# Design review of a nanobody against a HIT domain-containing protein

The starting design is a 120-residue nanobody (VHH) that sits with CDR2, CDR3 and part of its framework against a HIT domain-containing protein from the Patescibacteria group. All structures and shifts in binding described here are computed, not measured.

Target sequence: MENCIFCKIVKNQVHSLRVYEDEETIAFMELSPSAPGHVMVISKKHGKSIFDYEGKDLGVLMDTVSKVAKKQEKALNSDSITIGINHLEKKGVPHLHIHLIPRWENDKGGIIQSIVKNIPRQSREEIAEKIKKA

Starting binder sequence: EVQLLESGGGEVQPGGSLRLSCAASGFTIGNYDTSWYRQAPGKQREWVSVIFSSGFIDYAESVKGRFTISRDNAKNTLYLQMSSLRAEDTAVYYCARERPFFAVLLAESWGQGTLVTVKP

Numbering is sequential along each chain and follows no antibody scheme. The binder's framework Trp47 hydrogen-bonds through its backbone to target Asn12 and rests against Val14 and His15. In CDR2, Val50, Phe52 and Asp58 surround target His15, with Asp58 hydrogen-bonding to it, while Phe52 and Phe56 cover target Leu17.

In CDR3, Phe102 meets target Gly92 and Val93, Ala103 touches target Phe28, and Val104 lies against target Ile5, Ile9 and Val14. Binder Leu105 shares a backbone hydrogen bond with target His15, and binder Leu106 touches target Ile5. Each trial alters the best design so far, called the parent, and all changes are in the binder.

Trial 1. The p.Pro100Lys variant's predicted grip on the target is tighter than before. In CDR3, Pro100 only grazes target Leu31, whereas Lys100 packs against it. Lysine's long aliphatic stem probably reaches the leucine better, though removing proline may also relax the loop. The variant becomes the parent.

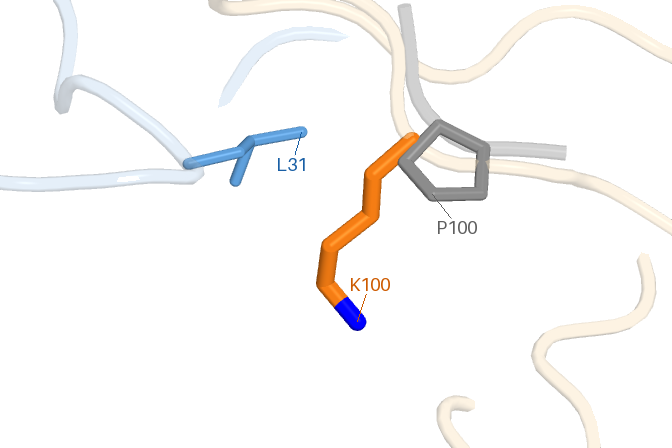
The p.Pro100Lys change beside target Leu31, with the old side chain gray, the new one orange and the target blue. The close-ups each come from a single predicted structure, whose polar contacts are dashed; some don't hold up in repeat predictions, and the text doesn't count them.

Trial 2. Compared with the parent, the binder carrying p.Phe52Thr/p.Ala103Met/p.Val104Leu shows a large loss of predicted affinity. It cannot be placed reliably on the target, so its contacts are unknown. Threonine removes the ring covering target His15 and Leu17, and the larger CDR3 side chains may crowd the surface around target Phe28, Ile5 and Ile9. Any of these could be responsible, and the parent stays.

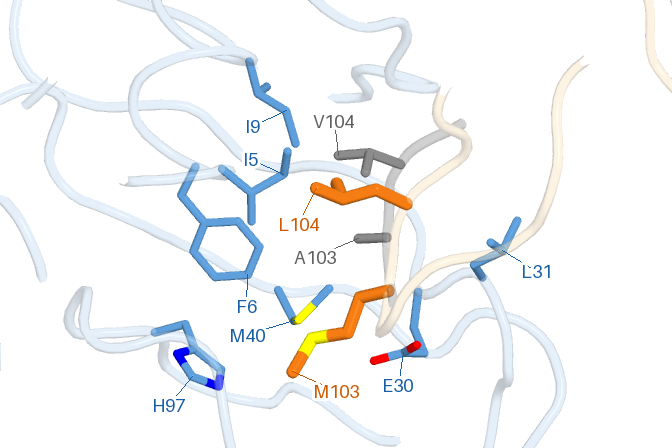
The p.Ala103Met/p.Val104Leu changes with nearby target residues, including Ile5, Phe6, Ile9 and Leu31.

Trial 3. With p.Asp33His/p.Phe52Tyr/p.Leu105Tyr in place, predicted binding rises. Tyr52 stays against target His15 and hydrogen-bonds to it but leaves Leu17, while binder Asp58 loses its own bond to His15. Tyr105 keeps the leucine's contact with target Leu31 and gives up its packing and backbone bond with His15. Elsewhere, binder Lys100 gains hydrogen bonds to target Ser32 and the Leu31 backbone, and binder Ala103 reaches target Phe6. Position 33, in CDR1, makes no steady contact in either form. No single change can be credited, and all three enter the parent.

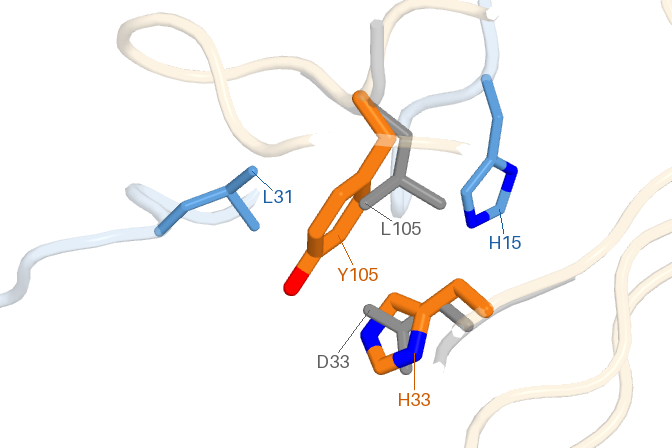
The p.Leu105Tyr/p.Asp33His changes, shown with target His15 and Leu31.

Trial 4. After p.Val50Thr/p.Tyr105Phe/p.Leu106His, the modelled interface is plausibly much less stable. Thr50 still touches target His15, and Phe105 meets both His15 and Leu31, but His106 loses the leucine's hold on target Ile5 and Val14. CDR3 gains backbone hydrogen bonds to target Leu31 and Ser32, while binder Tyr52 stops packing against His15 and binder Lys100 loses its bond to Ser32. A polar residue facing a hydrophobic patch is a likely cost, though it is not tested alone. The parent is retained.

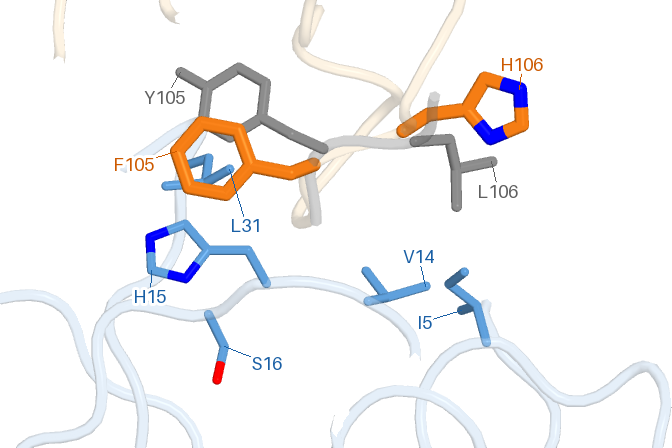
The p.Tyr105Phe/p.Leu106His changes with target Ile5, Val14, His15, Ser16 and Leu31.

Trial 5. The p.Lys100Met variant's grip is predicted to be looser than the parent's. Methionine still lies against target Leu31 but has no amino group to bond with that residue's backbone or with Ser32. Binder Ala103 also leaves target Phe28. Hydrophobic reach alone seems not to replace lysine, which is kept.

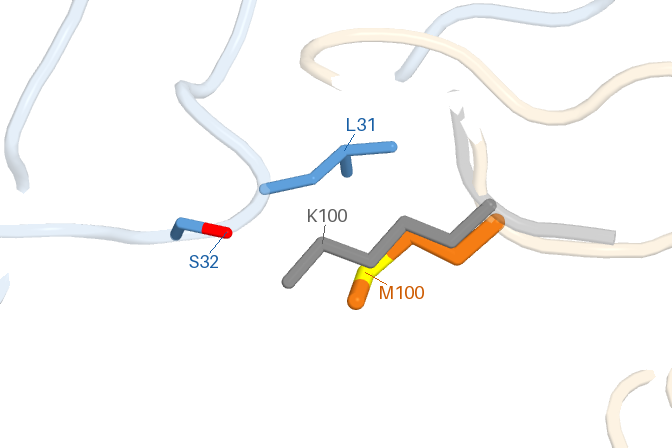
The p.Lys100Met change beside target Leu31 and Ser32.

Trial 6. Relative to the parent, the binder carrying p.Tyr52Arg/p.Lys100Gly/p.Tyr105Arg shows a steep loss of computed affinity. No dependable bound arrangement emerges. The changes replace the rings on target His15 and Leu31 with flexible, charged side chains and remove the lysine that reaches target Ser32, which may weaken several footholds at once. None is adopted.

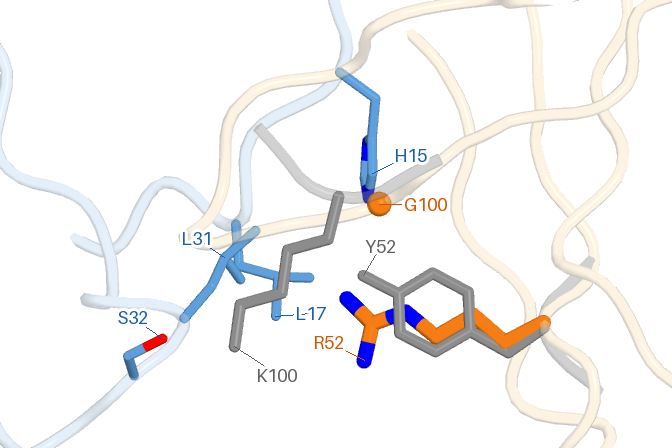
The p.Tyr52Arg/p.Lys100Gly changes overlaid on the parent's pose, with target His15, Leu17, Leu31 and Ser32.

Trial 7. With p.Phe56Val in place, predicted binding falls sharply. In CDR2, Phe56 rests on target Leu17, while Val56 has no lasting target contact. Valine is hydrophobic but probably too short to bridge the gap, and a new contact between binder Tyr105 and target His15 does not compensate. Phe56 stays.

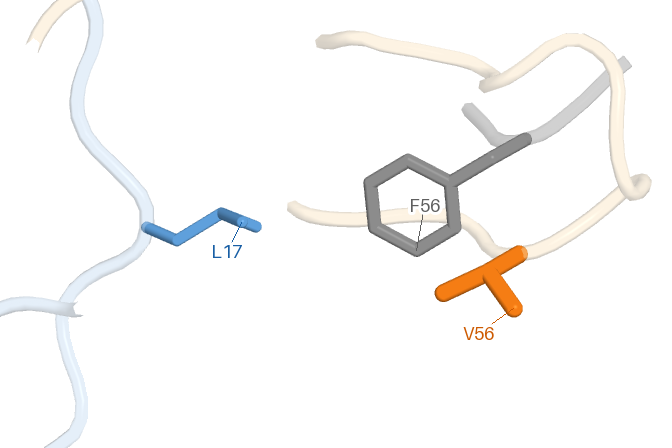
The p.Phe56Val change beside target Leu17.

Trial 8. The modelled interface after p.Ala103Val is plausibly as stable as before. Ala103 touches target Phe6 and Phe28, and valine keeps only Phe6. This hydrophobic site appears to tolerate a little more bulk without rewarding it, so the parent keeps alanine.

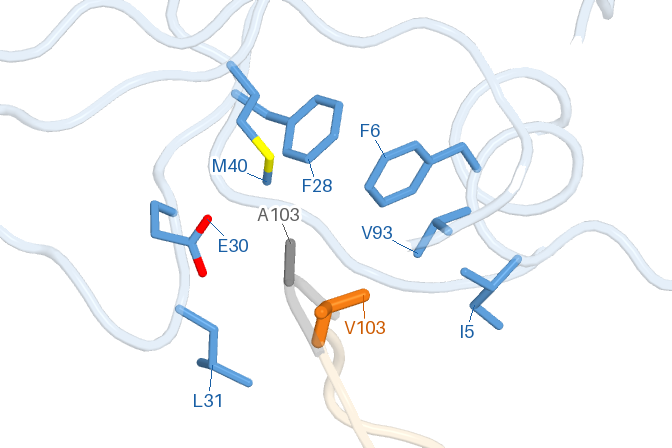
The p.Ala103Val change among target residues including Ile5, Phe6, Phe28 and Val93.

Trial 9. The p.Phe56Leu variant's expected grip is far looser than before. Like valine, leucine loses target Leu17, and binder Tyr105 again picks up target His15. Binder Phe102 also leaves target Val93. The two aliphatic replacements together suggest that position 56 needs the reach or flat face of a ring. The parent is unchanged.

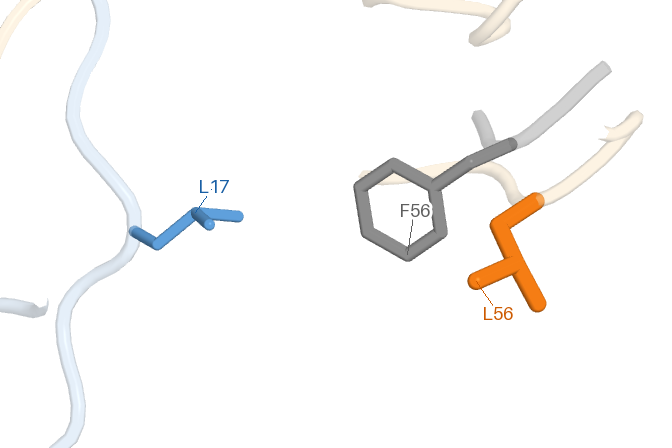
The p.Phe56Leu change beside target Leu17.

Trial 10. Against the parent, the binder carrying p.Tyr52Leu/p.Asp58Glu/p.Glu108Asp shows a large drop in predicted affinity. Leu52 loses the tyrosine's packing and hydrogen bond with target His15, while Glu58 stays against that histidine and gains a bond to it. Position 108, in CDR3, has no steady contact either way. The missing ring is the likeliest cause, although the changes are not separated. All are set aside.

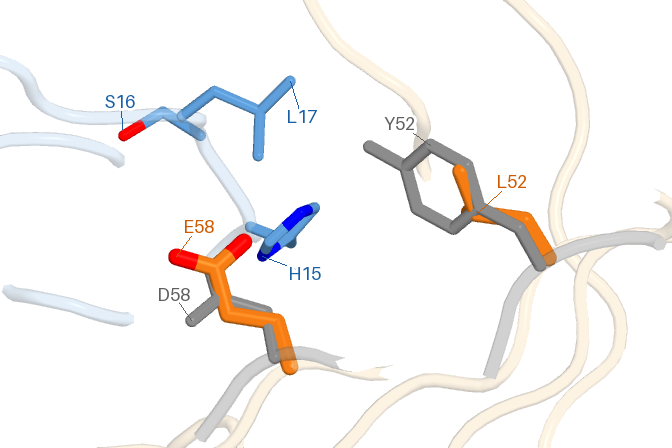
The p.Asp58Glu/p.Tyr52Leu changes with target His15, Ser16 and Leu17.

Trial 11. With p.Tyr52Lys/p.Lys100Phe/p.Ala103Leu in place, computed binding falls steeply. The variant's position on the target is too uncertain to give contacts. Lys52 lacks the ring that meets target His15, Phe100 cannot make lysine's side-chain hydrogen bonds, and Leu103 may overfill the space beside target Phe6 and Phe28. The parent stands.

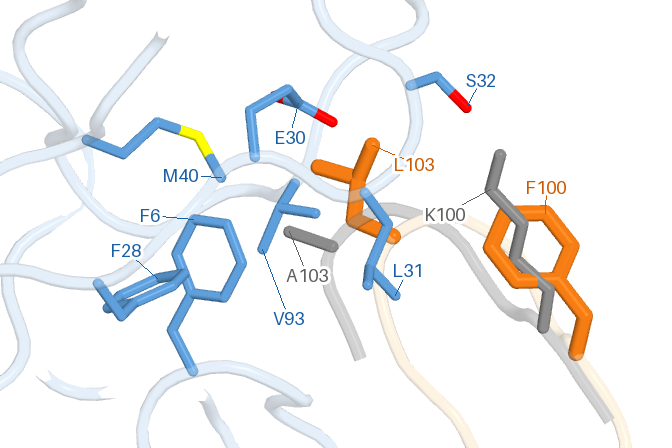
The p.Ala103Leu/p.Lys100Phe changes with target residues including Phe6, Phe28, Leu31 and Ser32.

Trial 12. After p.Ile29Val, the predicted interface is plausibly as stable as the parent's. Neither side chain at this CDR1 position steadily touches the target, which fits the neutral result. Binder Ala103 loses target Phe28 at no evident cost, suggesting, as in trial 8, that this contact is dispensable. Ile29 is kept.

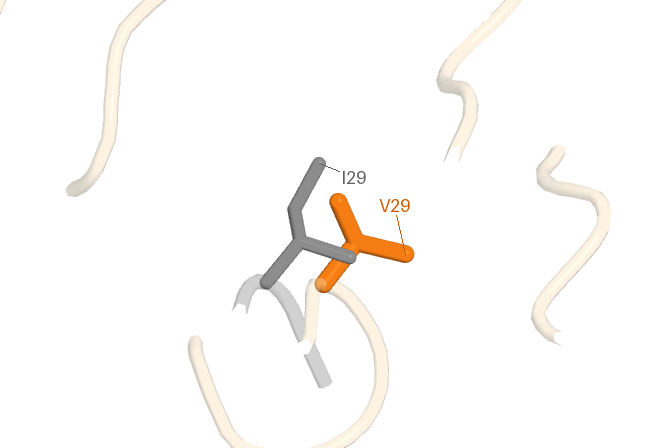
The p.Ile29Val change, with no target residue near enough to draw.

Trial 13. The p.Tyr52Phe/p.Lys100Glu/p.Ala103Val variant's modelled grip is looser than before. Glu100 only brushes target Leu31 and loses lysine's hydrogen bonds. Phe52 trades its bond to target His15 for contact with Leu17, and Val103 keeps only target Phe6. Binder Tyr105 gains target His15 and Leu17, which binder Asp58 and Phe56 respectively leave. Since Val103 is neutral alone, the charge reversal at 100 and the lost Phe56 contact are stronger suspects. The parent remains.

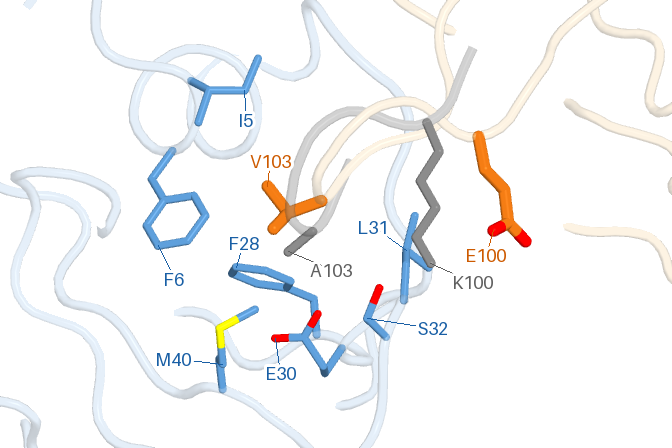
The p.Ala103Val/p.Lys100Glu changes with target residues including Phe6, Phe28, Glu30, Leu31 and Ser32.

Trial 14. Compared with the parent, the binder carrying p.Asp58His/p.Ala103Val/p.Tyr105Val shows a large loss of expected affinity. There is no trustworthy complex to explain it. Val103 is tolerated alone, so the cost may come from the bulkier His58 beside target His15, the shorter Val105 beside target Leu31, or the combination. Nothing is carried forward.

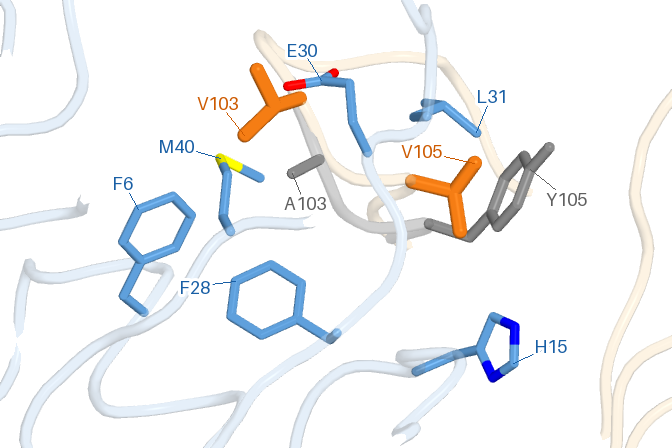
The p.Ala103Val/p.Tyr105Val changes with target residues including Phe6, His15, Phe28 and Leu31.

Trial 15. With p.Tyr52Phe/p.Phe101Leu/p.Ala103Pro in place, predicted binding rises. Pro103 nestles against target Ile5, Phe6 and Val93, where alanine meets Phe6 and Phe28. Phe52 stays on target His15 without a hydrogen bond, and binder Asp58 regains its bond there. Leu101 loses the phenylalanine's faint touch on target Ile5. Binder Phe102 shifts from target Val93 to Ser32, and binder Lys100 loses its hydrogen bonds, so these are apparently not essential. Proline may both fill the hydrophobic site and stiffen CDR3, but its contribution is not isolated. This variant becomes the parent.

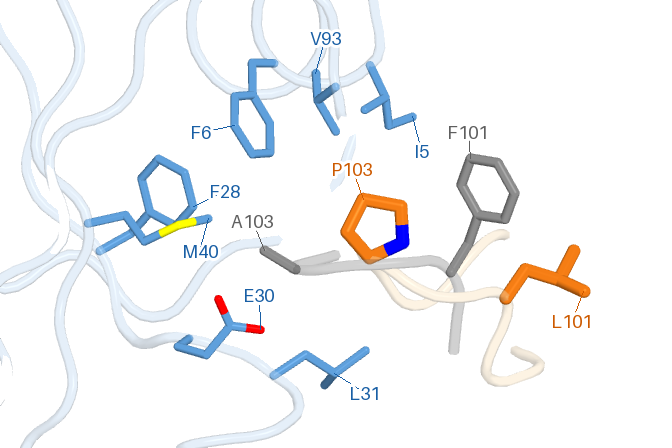
The p.Ala103Pro/p.Phe101Leu changes with target residues including Ile5, Phe6, Phe28 and Val93.

Trial 16. The computed interface after p.His33Asp/p.Phe52Leu/p.Phe102Ile is plausibly far less stable. Leu52 loses target His15, Ile102 keeps target Ser32 and adds Leu31, and position 33 remains without a steady contact. Binder Lys100 regains its bond to the Leu31 backbone, but binder Pro103 and Val104 lose target Ile5 and Val14 respectively. The parallel with trial 10 points to the ring at 52, though disturbed CDR3 packing may contribute. The parent is retained.

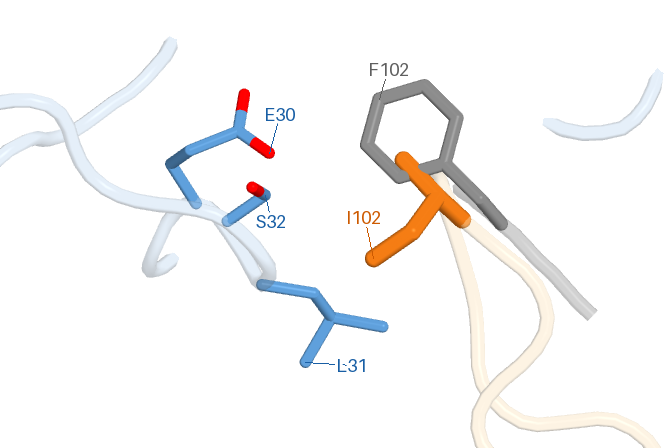
The p.Phe102Ile change with target Glu30, Leu31 and Ser32.

Trial 17. Made on the current parent, the p.Ile29Val variant has a predicted grip no tighter or looser than before. Position 29 again makes no steady target contact, so trimming it appears to matter little. The change is not adopted.

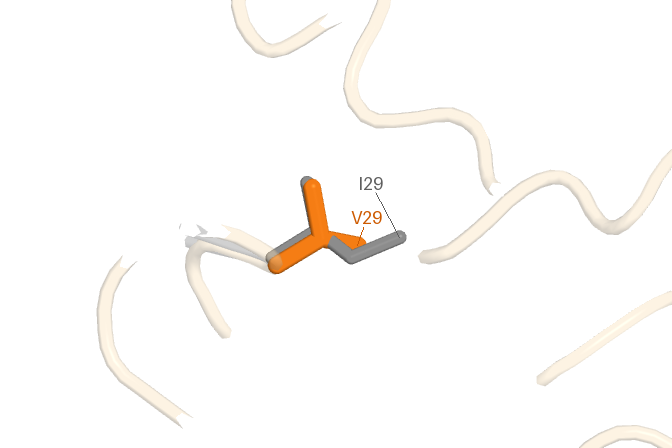
The p.Ile29Val change, with no target residue within drawing distance.

The best design overall comes from trial 15. It carries p.Asp33His/p.Pro100Lys/p.Phe101Leu/p.Ala103Pro/p.Leu105Tyr relative to the start, with position 52 back at phenylalanine. Its predicted binding is far better than the starting design's, and its interface is modelled with confidence.

Final binder sequence: EVQLLESGGGEVQPGGSLRLSCAASGFTIGNYHTSWYRQAPGKQREWVSVIFSSGFIDYAESVKGRFTISRDNAKNTLYLQMSSLRAEDTAVYYCARERKLFPVYLAESWGQGTLVTVKP

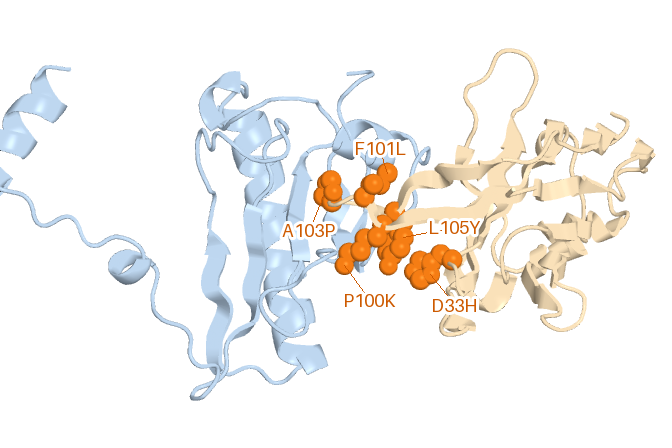
The whole final complex, with the target pale blue, the binder pale orange and the side chains that differ from the start as orange spheres.

Against this target, the predictions favor a binder that holds the His15 and Leu17 loop with aromatic rings. Binder Phe56 on Leu17 has the clearest support, since valine and leucine each cause a large predicted loss alone. Position 52 suits phenylalanine or tyrosine against target His15: every variant without a ring there fares much worse, although each carries other changes too. Binder Trp47, Val50 and Asp58 complete the surroundings of that histidine, and the Trp47 backbone bonds to target Asn12.

In CDR3, the predictions favor lysine at 100 over proline or methionine, lying against target Leu31 along with binder Tyr105, while binder Phe102 meets target Ser32. The target's hydrophobic patch of Ile5, Phe6, Ile9, Val14 and Val93 suits a compact nonpolar residue at binder position 103, proline in the best design, together with Val104 and Leu106. On the weaker evidence of combined changes, the choices to avoid are long side chains at 103, a negative charge at 100 and a polar residue at 106. Added hydrogen bonds bring no predicted gain in the variants that also lose the ring at 52 or the leucine at 106, so preserving that packing comes first.